The site on this N-acetyltransferase domain-containing protein from Pseudomonadota posed a mixed chemical problem. A binder had to satisfy the backbone hydrogen-bonding groups of an exposed strand, cover the nonpolar side chains between that strand and a neighbouring helix, and accommodate arginine and lysine around the rim.

Target sequence: MLAGMPSNTLFLQIRRATPADAEAILRVLGETYENTWKPQLAETARERFESAGRSGAYVAERLGDFHLACLADRVIGLVDWRGDFIESLHVSPLWQRSGAGSALLRFAESCIAAAGHACVRLETDTFNHQARTFYGKHGYAEIDFYPDEEWHSGFTTVLLSKTL

The starting design was a 67-residue minibinder: SDDFLLIQDEDGVWYLLKDDEMVQLSPYDPDTGKPVKWKFVSAKELPDGTIIVNFKDEDDNPVEVEL

Backbone model:
Amino acid sequence: MLAGMPSNTLFLQIRRATPADAEAILRVLGETYENTWKPQLAETARERFESAGRSGAYVAERLGDFHLACLADRVIGLVDWRGDFIESLHVSPLWQRSGAGSALLRFAESCIAAAGHACVRLETDTFNHQARTFYGKHGYAEIDFYPDEEWHSGFTTVLLSKTL
Amino acid sequence: SDDFLLIQDEDGVWYLLKDDEMVQLSPYDPDTGKPVKWKFVSAKELPDGTIIVNFKDEDDNPVEVEL
Repeated sequence: MLAGMPSNTLFLQIRRATPADAEAILRVLGETYENTWKPQLAETARERFESAGRSGAYVAERLGDFHLACLADRVIGLVDWRGDFIESLHVSPLWQRSGAGSALLRFAESCIAAAGHACVRLETDTFNHQARTFYGKHGYAEIDFYPDEEWHSGFTTVLLSKTL
Repeated sequence: SDDFLLIQDEDGVWYLLKDDEMVQLSPYDPDTGKPVKWKFVSAKELPDGTIIVNFKDEDDNPVEVEL
């Protein structure tokens, strides 16, 4: 949608999150869970994940580490990383073809490189073909596969890496 | 014409994203190490694929970047 904007139109702003953004971050995380991960889970796994309140706890822990992609005042995407590892990269479904994901990824890579790291690492699920295609296009290699230890979801996790 | 995306970060640095390549448009001042403060005016892609981005500097002088 934003790609190919005509002259004098809006631009994407990437900025650090503040406490006022917590609700918007939770919205983006919820939208991407609903769109991508939730349909893959059995009902009992859905109940377990949703009752654990993991998105709320995650945001409370990581708030100061999020960077947000904004259109005017609307948050449409987010990224956070720790060291050389991208913990989250999500774009609201309505905006996923806008280039915002690429912008957030390249921004995070630039910051990770500036911090002196030699590579960027991240994980996704093997069923998430959209994410795997996206990262492959951006030069990431799939270097390992293992069970999802963090969520015990029954899914296989793929570890991806890109040399900077 | 192909799509492109204009991006500004929190420090005020401007970038252009096209074909999954991100290019910095506004420089850092080499003497201070701080980013220059440009204001966005307009952008367009010419028929030959050249992208023209127009800014104003801190003194309202025009600055044009061609890609």

All structures and effects on binding were computed, and none was measured. Each mutant carried one edit to the binder and was compared with the best design up to that point, called the reference.

In the starting model, the binder's first strand paired with the target's strand, its backbone at Leu6, Gln8 and the adjoining loop residue Glu10 hydrogen-bonding to that of target Leu12 and Ile14. Binder Leu5 and Ile7 lay between the target's strand and helix, while Leu6, Gln8 and Trp14 met target Phe11. Further along the binder, Leu17, Asp20 and Met22 faced the helix.

Relative to the reference, Leu17→Ile seemed to strongly disfavor complex formation in the prediction. Leucine, on the binder's second strand, had rested against Gly99, Ser102 and Ala103 at the start of the target helix, and the mutant could not be placed with confidence. The two side chains are the same size, so branching next to the backbone probably gave the wrong shape for this surface.

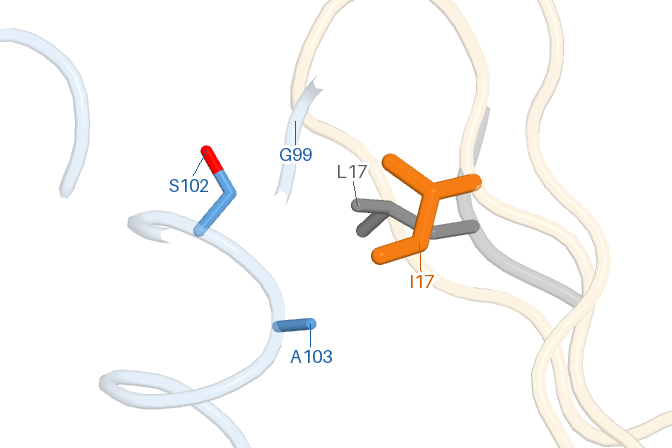
Leu17→Ile beside target Gly99, Ser102 and Ala103, with the old side chain in gray, the new one in orange and target residues in blue. In every panel, a dashed line is a polar contact in that particular model; the text goes by what most predictions agree on, which may be fewer bonds.

From what the model said, Glu21→Trp likely diminished binding greatly. The glutamate, on the third strand, had only grazed target Arg106, yet tryptophan left no reliable complex. Losing a negative charge near arginine or adding bulk may have mattered, but so marginal a contact did not explain so large a loss.

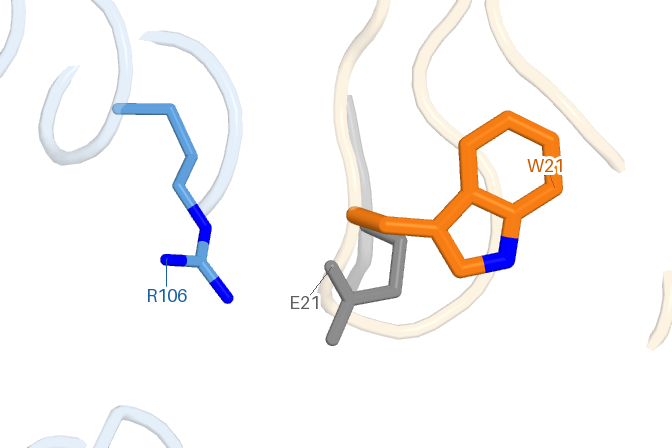
Glu21→Trp near target Arg106.

For the Phe40→Ser mutant, predicted affinity declined. The ring, on the fourth strand, had sat at the fringe of target Asn8, Thr9 and Phe11, and with serine the binder's position became uncertain. Phenylalanine may have supported the binder's own sheet as well as shielding the edge of the interface.

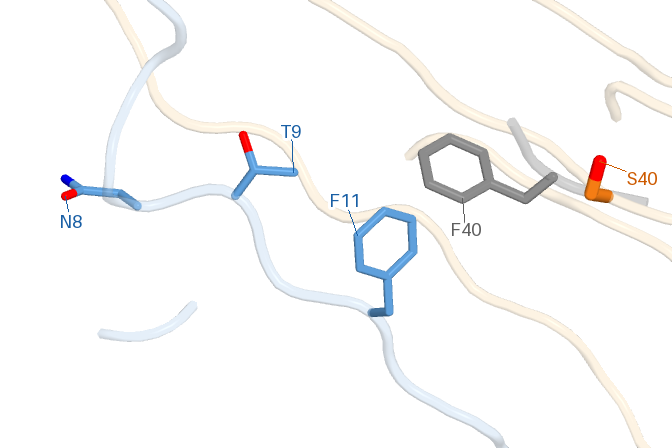
Phe40→Ser with target Asn8, Thr9 and Phe11.

The computed verdict on Val41→His was a roughly equivalent binder. Both side chains merely brushed target Asn8 from the fourth strand, which suggested that this position contributed little to the interface. The edit was not carried forward.

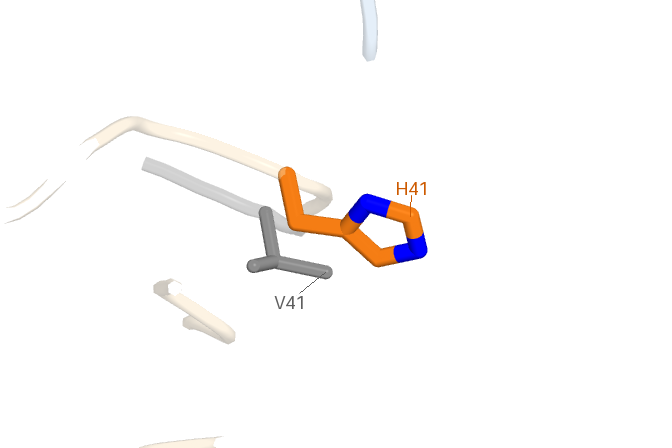
Val41→His, with no target residue close enough to be drawn.

Predicted affinity after Leu17→Val was sharply reduced. Leucine's fit against target Gly99, Ser102 and Ala103 gave way to an unresolved arrangement. Valine is shorter than leucine and branches as early as isoleucine does, so being nonpolar was apparently not enough here.

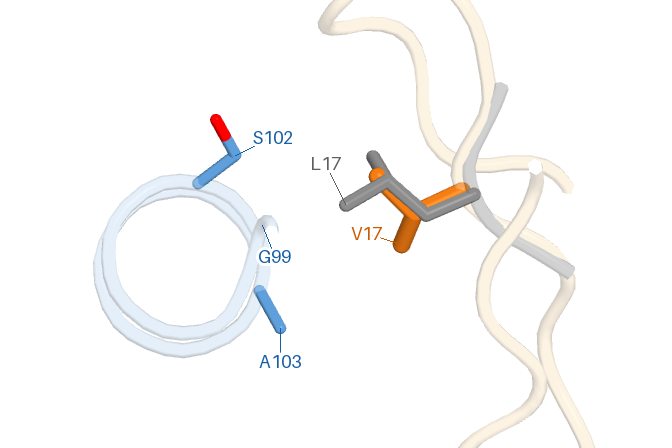
Leu17→Val beside target Gly99, Ser102 and Ala103.

With Asp20→Gly, the binder was predicted to grip the target about as well as before. This loop aspartate had formed a hydrogen bond to target Ser102 and a salt bridge to Lys137, while lying against that lysine and His138. Glycine kept only the backbone hydrogen bond to target Arg106. The side-chain interactions may have been worth little, as often happens where water competes for polar groups. The reference kept its aspartate.

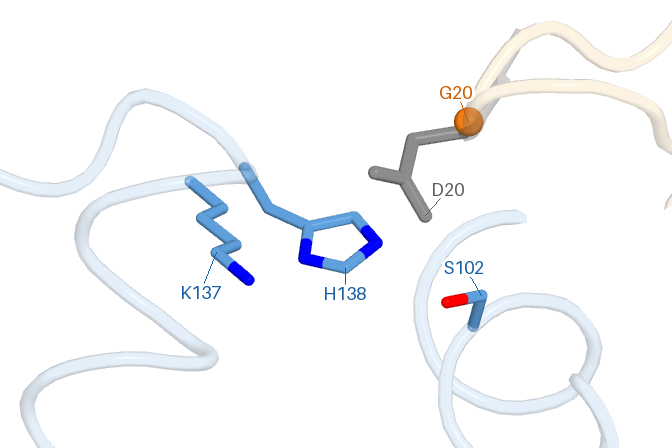
Asp20→Gly with target Ser102, Lys137 and His138.

Against the reference, Leu5→Asn appeared to disfavor the modelled complex. Leucine had reached from the first strand to target Leu12 and Gly99, whereas the mutant had no dependable placement. An amide is costly to strip of water, and this largely nonpolar spot probably offered little in return.

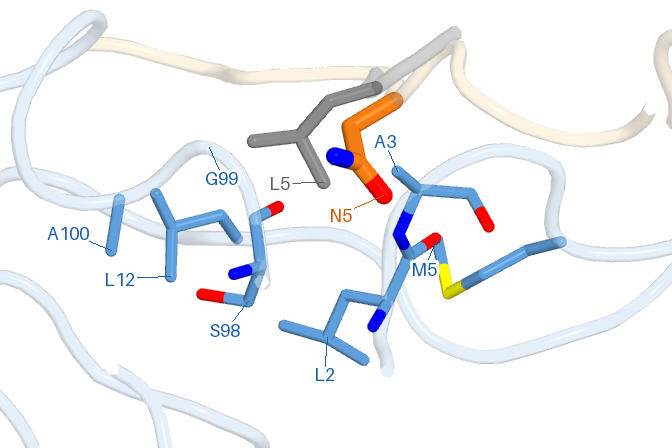
Leu5→Asn laid onto the earlier design's pose, among target residues including Leu12, Ser98, Gly99 and Ala100.

According to the model, Glu10→Phe likely weakened binding by a wide margin. Besides pairing with the backbone of target Ile14, the glutamate had lain along Arg15 and Arg16 and hydrogen-bonded to the latter's backbone. No convincing complex formed with phenylalanine, whose ring presumably suited this polar, positively charged rim poorly.

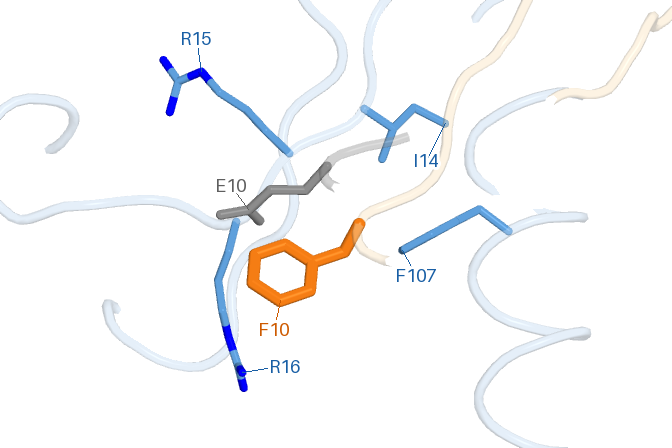
Glu10→Phe with target Ile14, Arg15, Arg16 and Phe107.

For Trp14→Leu, the expected affinity fell. The second-strand tryptophan had leaned on target Phe11, and with leucine the model was unsure where the binder sat. A smaller aliphatic group may have been a poor substitute for contact between aromatic rings.

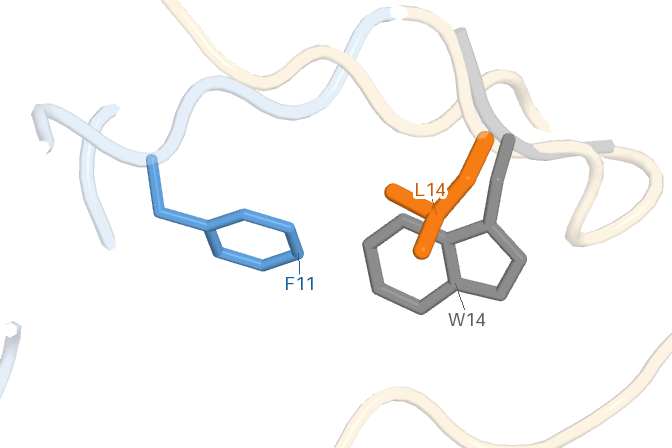
Trp14→Leu next to target Phe11.

Met22→Glu was judged a severely impaired binder in the prediction. Methionine, on the third strand, had lain against target Arg106. Although glutamate could in principle pair with arginine, no trustworthy complex emerged. The useful contact was perhaps with the hydrocarbon stem of the arginine, which methionine can cover without burying a charge.

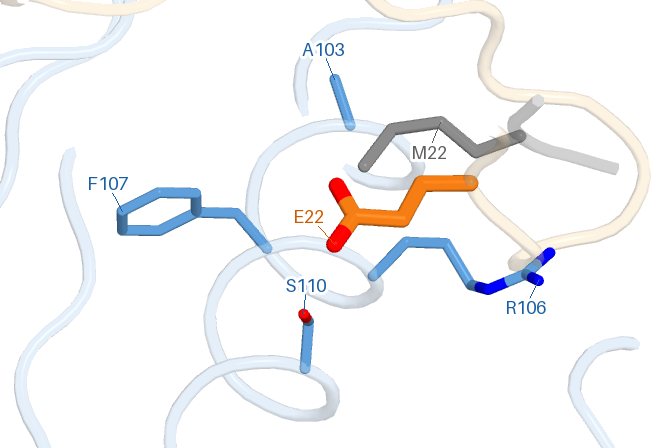
Met22→Glu laid onto the earlier design's pose, with target Ala103, Arg106, Phe107 and Ser110.

Computed affinity after Leu5→Phe was greatly reduced. Leucine had fitted against target Leu12 and Gly99, but the aromatic mutant found no well-defined position. Together with the asparagine result, this suggested a space that called for a nonpolar side chain and had little room for a rigid ring.

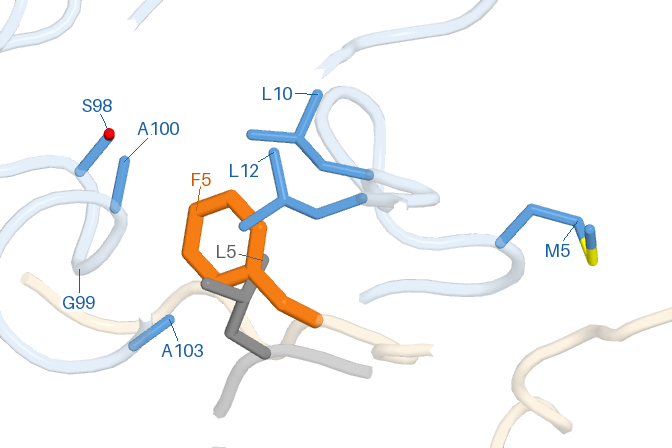
Leu5→Phe among target residues including Leu10, Leu12, Gly99 and Ala103.

With Asp9→Pro, the modelled grip on the target was far worse. Aspartate, at the end of the first strand, had scarcely reached target Ile14 and Phe107, so there was little contact to lose, yet the binding geometry became uncertain. Proline lacks an amide hydrogen and restricts the backbone, and it may have distorted the stretch that paired with the target.

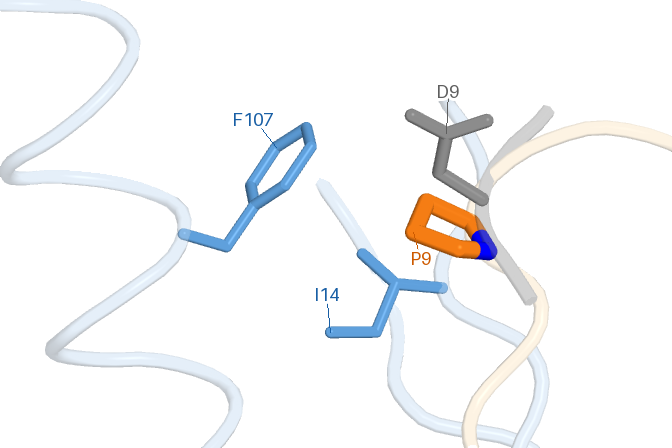
Asp9→Pro laid onto the earlier design's pose, near target Ile14 and Phe107.

Relative to the reference, Glu10→Asp seemed to favor complex formation in the model. Aspartate preserved the backbone pairing with target Ile14, the contact with Arg15 and the hydrogen bond to the backbone of Arg16, though it no longer lay against Arg16. No new contact accounted for the gain, but a shorter acid may have given up less freedom on binding. This mutant became the reference.

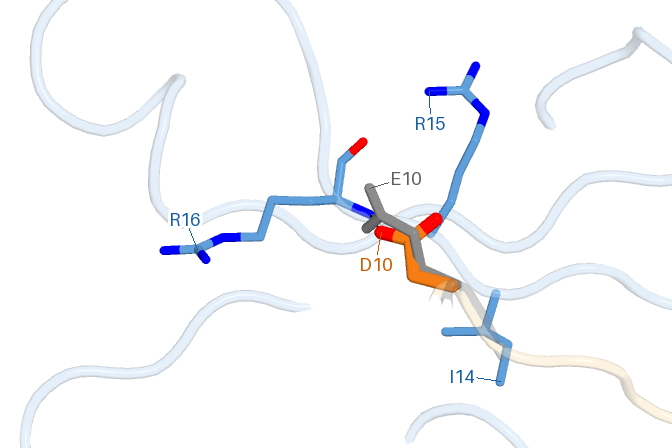
Glu10→Asp with target Ile14, Arg15 and Arg16.

The model indicated that Leu17→Val, now made alongside Asp10, likely diminished binding severely. Leucine had still been seated on target Gly99, Ser102 and Ala103, and valine again left the complex unresolved. The change in the loop had evidently not relaxed the demands on this position.

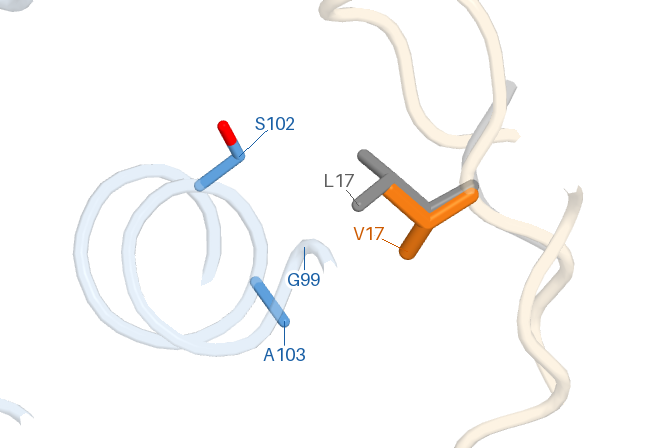
Leu17→Val laid onto the earlier design's pose, beside target Gly99, Ser102 and Ala103.

For the Ile7→Phe mutant, predicted affinity dropped steeply. In the reference, this first-strand isoleucine nestled among target Leu12, Ile14 and Ala103, bridging strand and helix. Phenylalanine gave no credible placement, possibly because its bulk held the paired backbones apart.

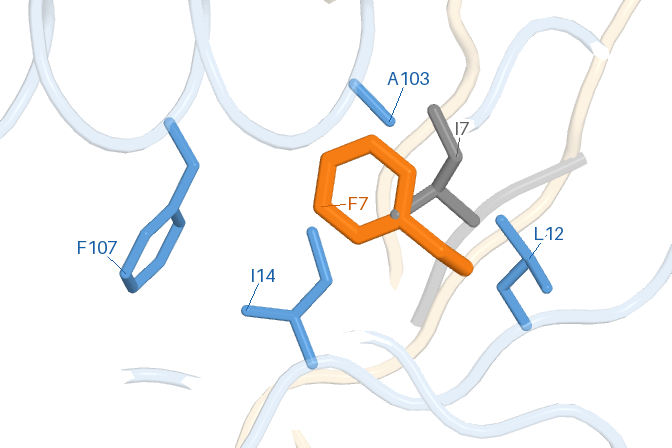
Ile7→Phe with target Leu12, Ile14, Ala103 and Phe107.

The model's verdict on Leu17→Ile in the Asp10 background was a much poorer binder. Once more, no confident arrangement replaced leucine's contacts with target Gly99, Ser102 and Ala103. Both β-branched residues had now fared badly in both backgrounds, strengthening the inference that leucine's shape mattered, whether to the interface or to the binder's own packing.

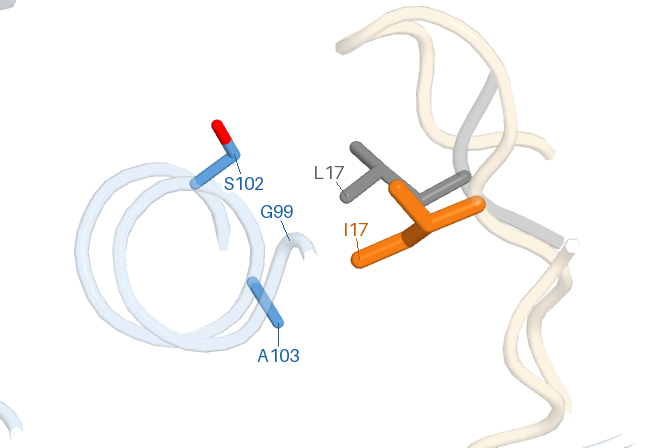
Leu17→Ile next to target Gly99, Ser102 and Ala103.

Predicted affinity after Asp9→Trp was improved. Where aspartate had hardly touched the target, tryptophan lay against Phe107 and Ser110 on its helix. Binder Asp10 gained a hydrogen bond to target His67 and contact with Phe107, and binder Phe40 settled against target Phe11. In exchange, the hydrogen bonds from Asp10 to target Arg16 and from Asp20 to target Ser102 were lost, as was Leu17's contact with that serine. Covering the aromatic patch on the helix plausibly outweighed those losses, and Trp9 joined Asp10 in the reference.

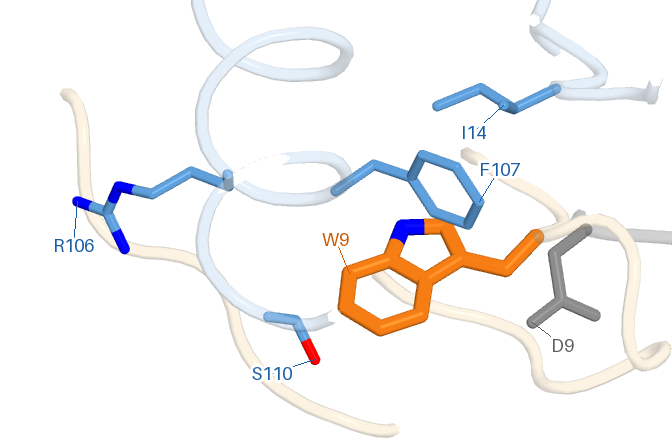
Asp9→Trp with target Ile14, Arg106, Phe107 and Ser110.

With Phe4→Leu, the binder was expected to hold the target less well. Phenylalanine, early in the first strand, had only skimmed target Asn8. Leucine made backbone hydrogen bonds with target Asn8 and Leu10 and touched Thr9, while binder Ser1 bonded to target Ser7 and binder Asp3 met target Asn8 and Leu10. However, binder Leu6 and Phe40 both came away from target Phe11. The longer strand pairing apparently did not repay the loss of packing around that ring, and Phe4 stayed.

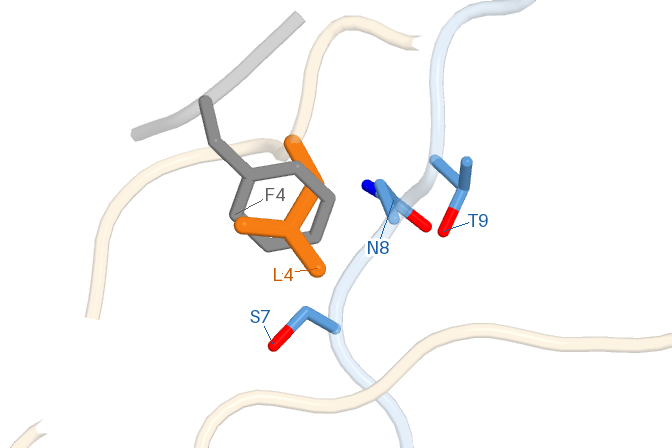
Phe4→Leu with target Ser7, Asn8 and Thr9.

Compared with the reference, Trp14→Phe appeared to favor the predicted complex. Phenylalanine kept the contact with target Phe11, and the first strand engaged further: binder Phe4 met target Thr9, Leu5 reached target Leu10, and Leu6 formed a backbone hydrogen bond with that same leucine. Since leucine at position 14 had done worse, albeit in the starting background, a compact aromatic ring may have preserved the ring contact while letting the strands close up. The edit was kept.

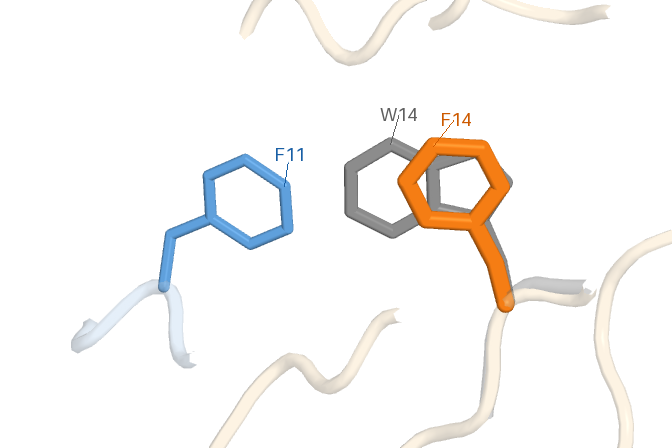
Trp14→Phe next to target Phe11.

The best design overall was Asp9→Trp + Glu10→Asp + Trp14→Phe, which had a confidently modelled interface and was predicted to bind far better than the start.

Its sequence: SDDFLLIQWDDGVFYLLKDDEMVQLSPYDPDTGKPVKWKFVSAKELPDGTIIVNFKDEDDNPVEVEL

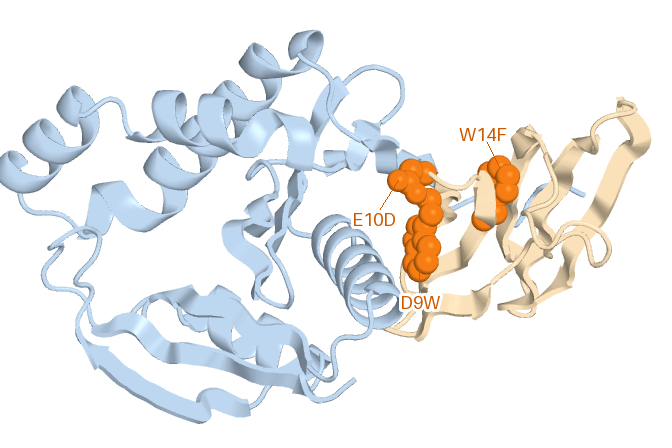
The whole final complex, with the target in pale blue, the binder in pale orange and the side chains of Trp9, Asp10 and Phe14 as orange spheres.

Taken together, the predictions favored a binder that paired its backbone at positions 6, 8 and 10 with target Leu10, Leu12 and Ile14, and flanked that pairing with closely fitted nonpolar side chains. Toward the helix, this meant Leu5, Ile7 and Leu17 over target Leu12, Ile14, Gly99 and Ala103, with Met22 against target Arg106 and a large aromatic at position 9 against target Phe107 and Ser110. On the other face, they favored surrounding target Phe11 with binder Leu6, Gln8, Phe40 and an aromatic at position 14, where phenylalanine did best. Position 10 preferred a short acid, which ended up hydrogen-bonded to target His67.

The predictions disfavored phenylalanine at binder positions 5, 7 and 10, β-branching at 17, proline at 9, tryptophan at 21, and the polar replacements tried at 5, 22 and 40. Histidine at 41 and glycine at 20 were tolerated, even though the latter removed a salt bridge. Extra hydrogen bonds were not favored when they came at the expense of packing around target Phe11.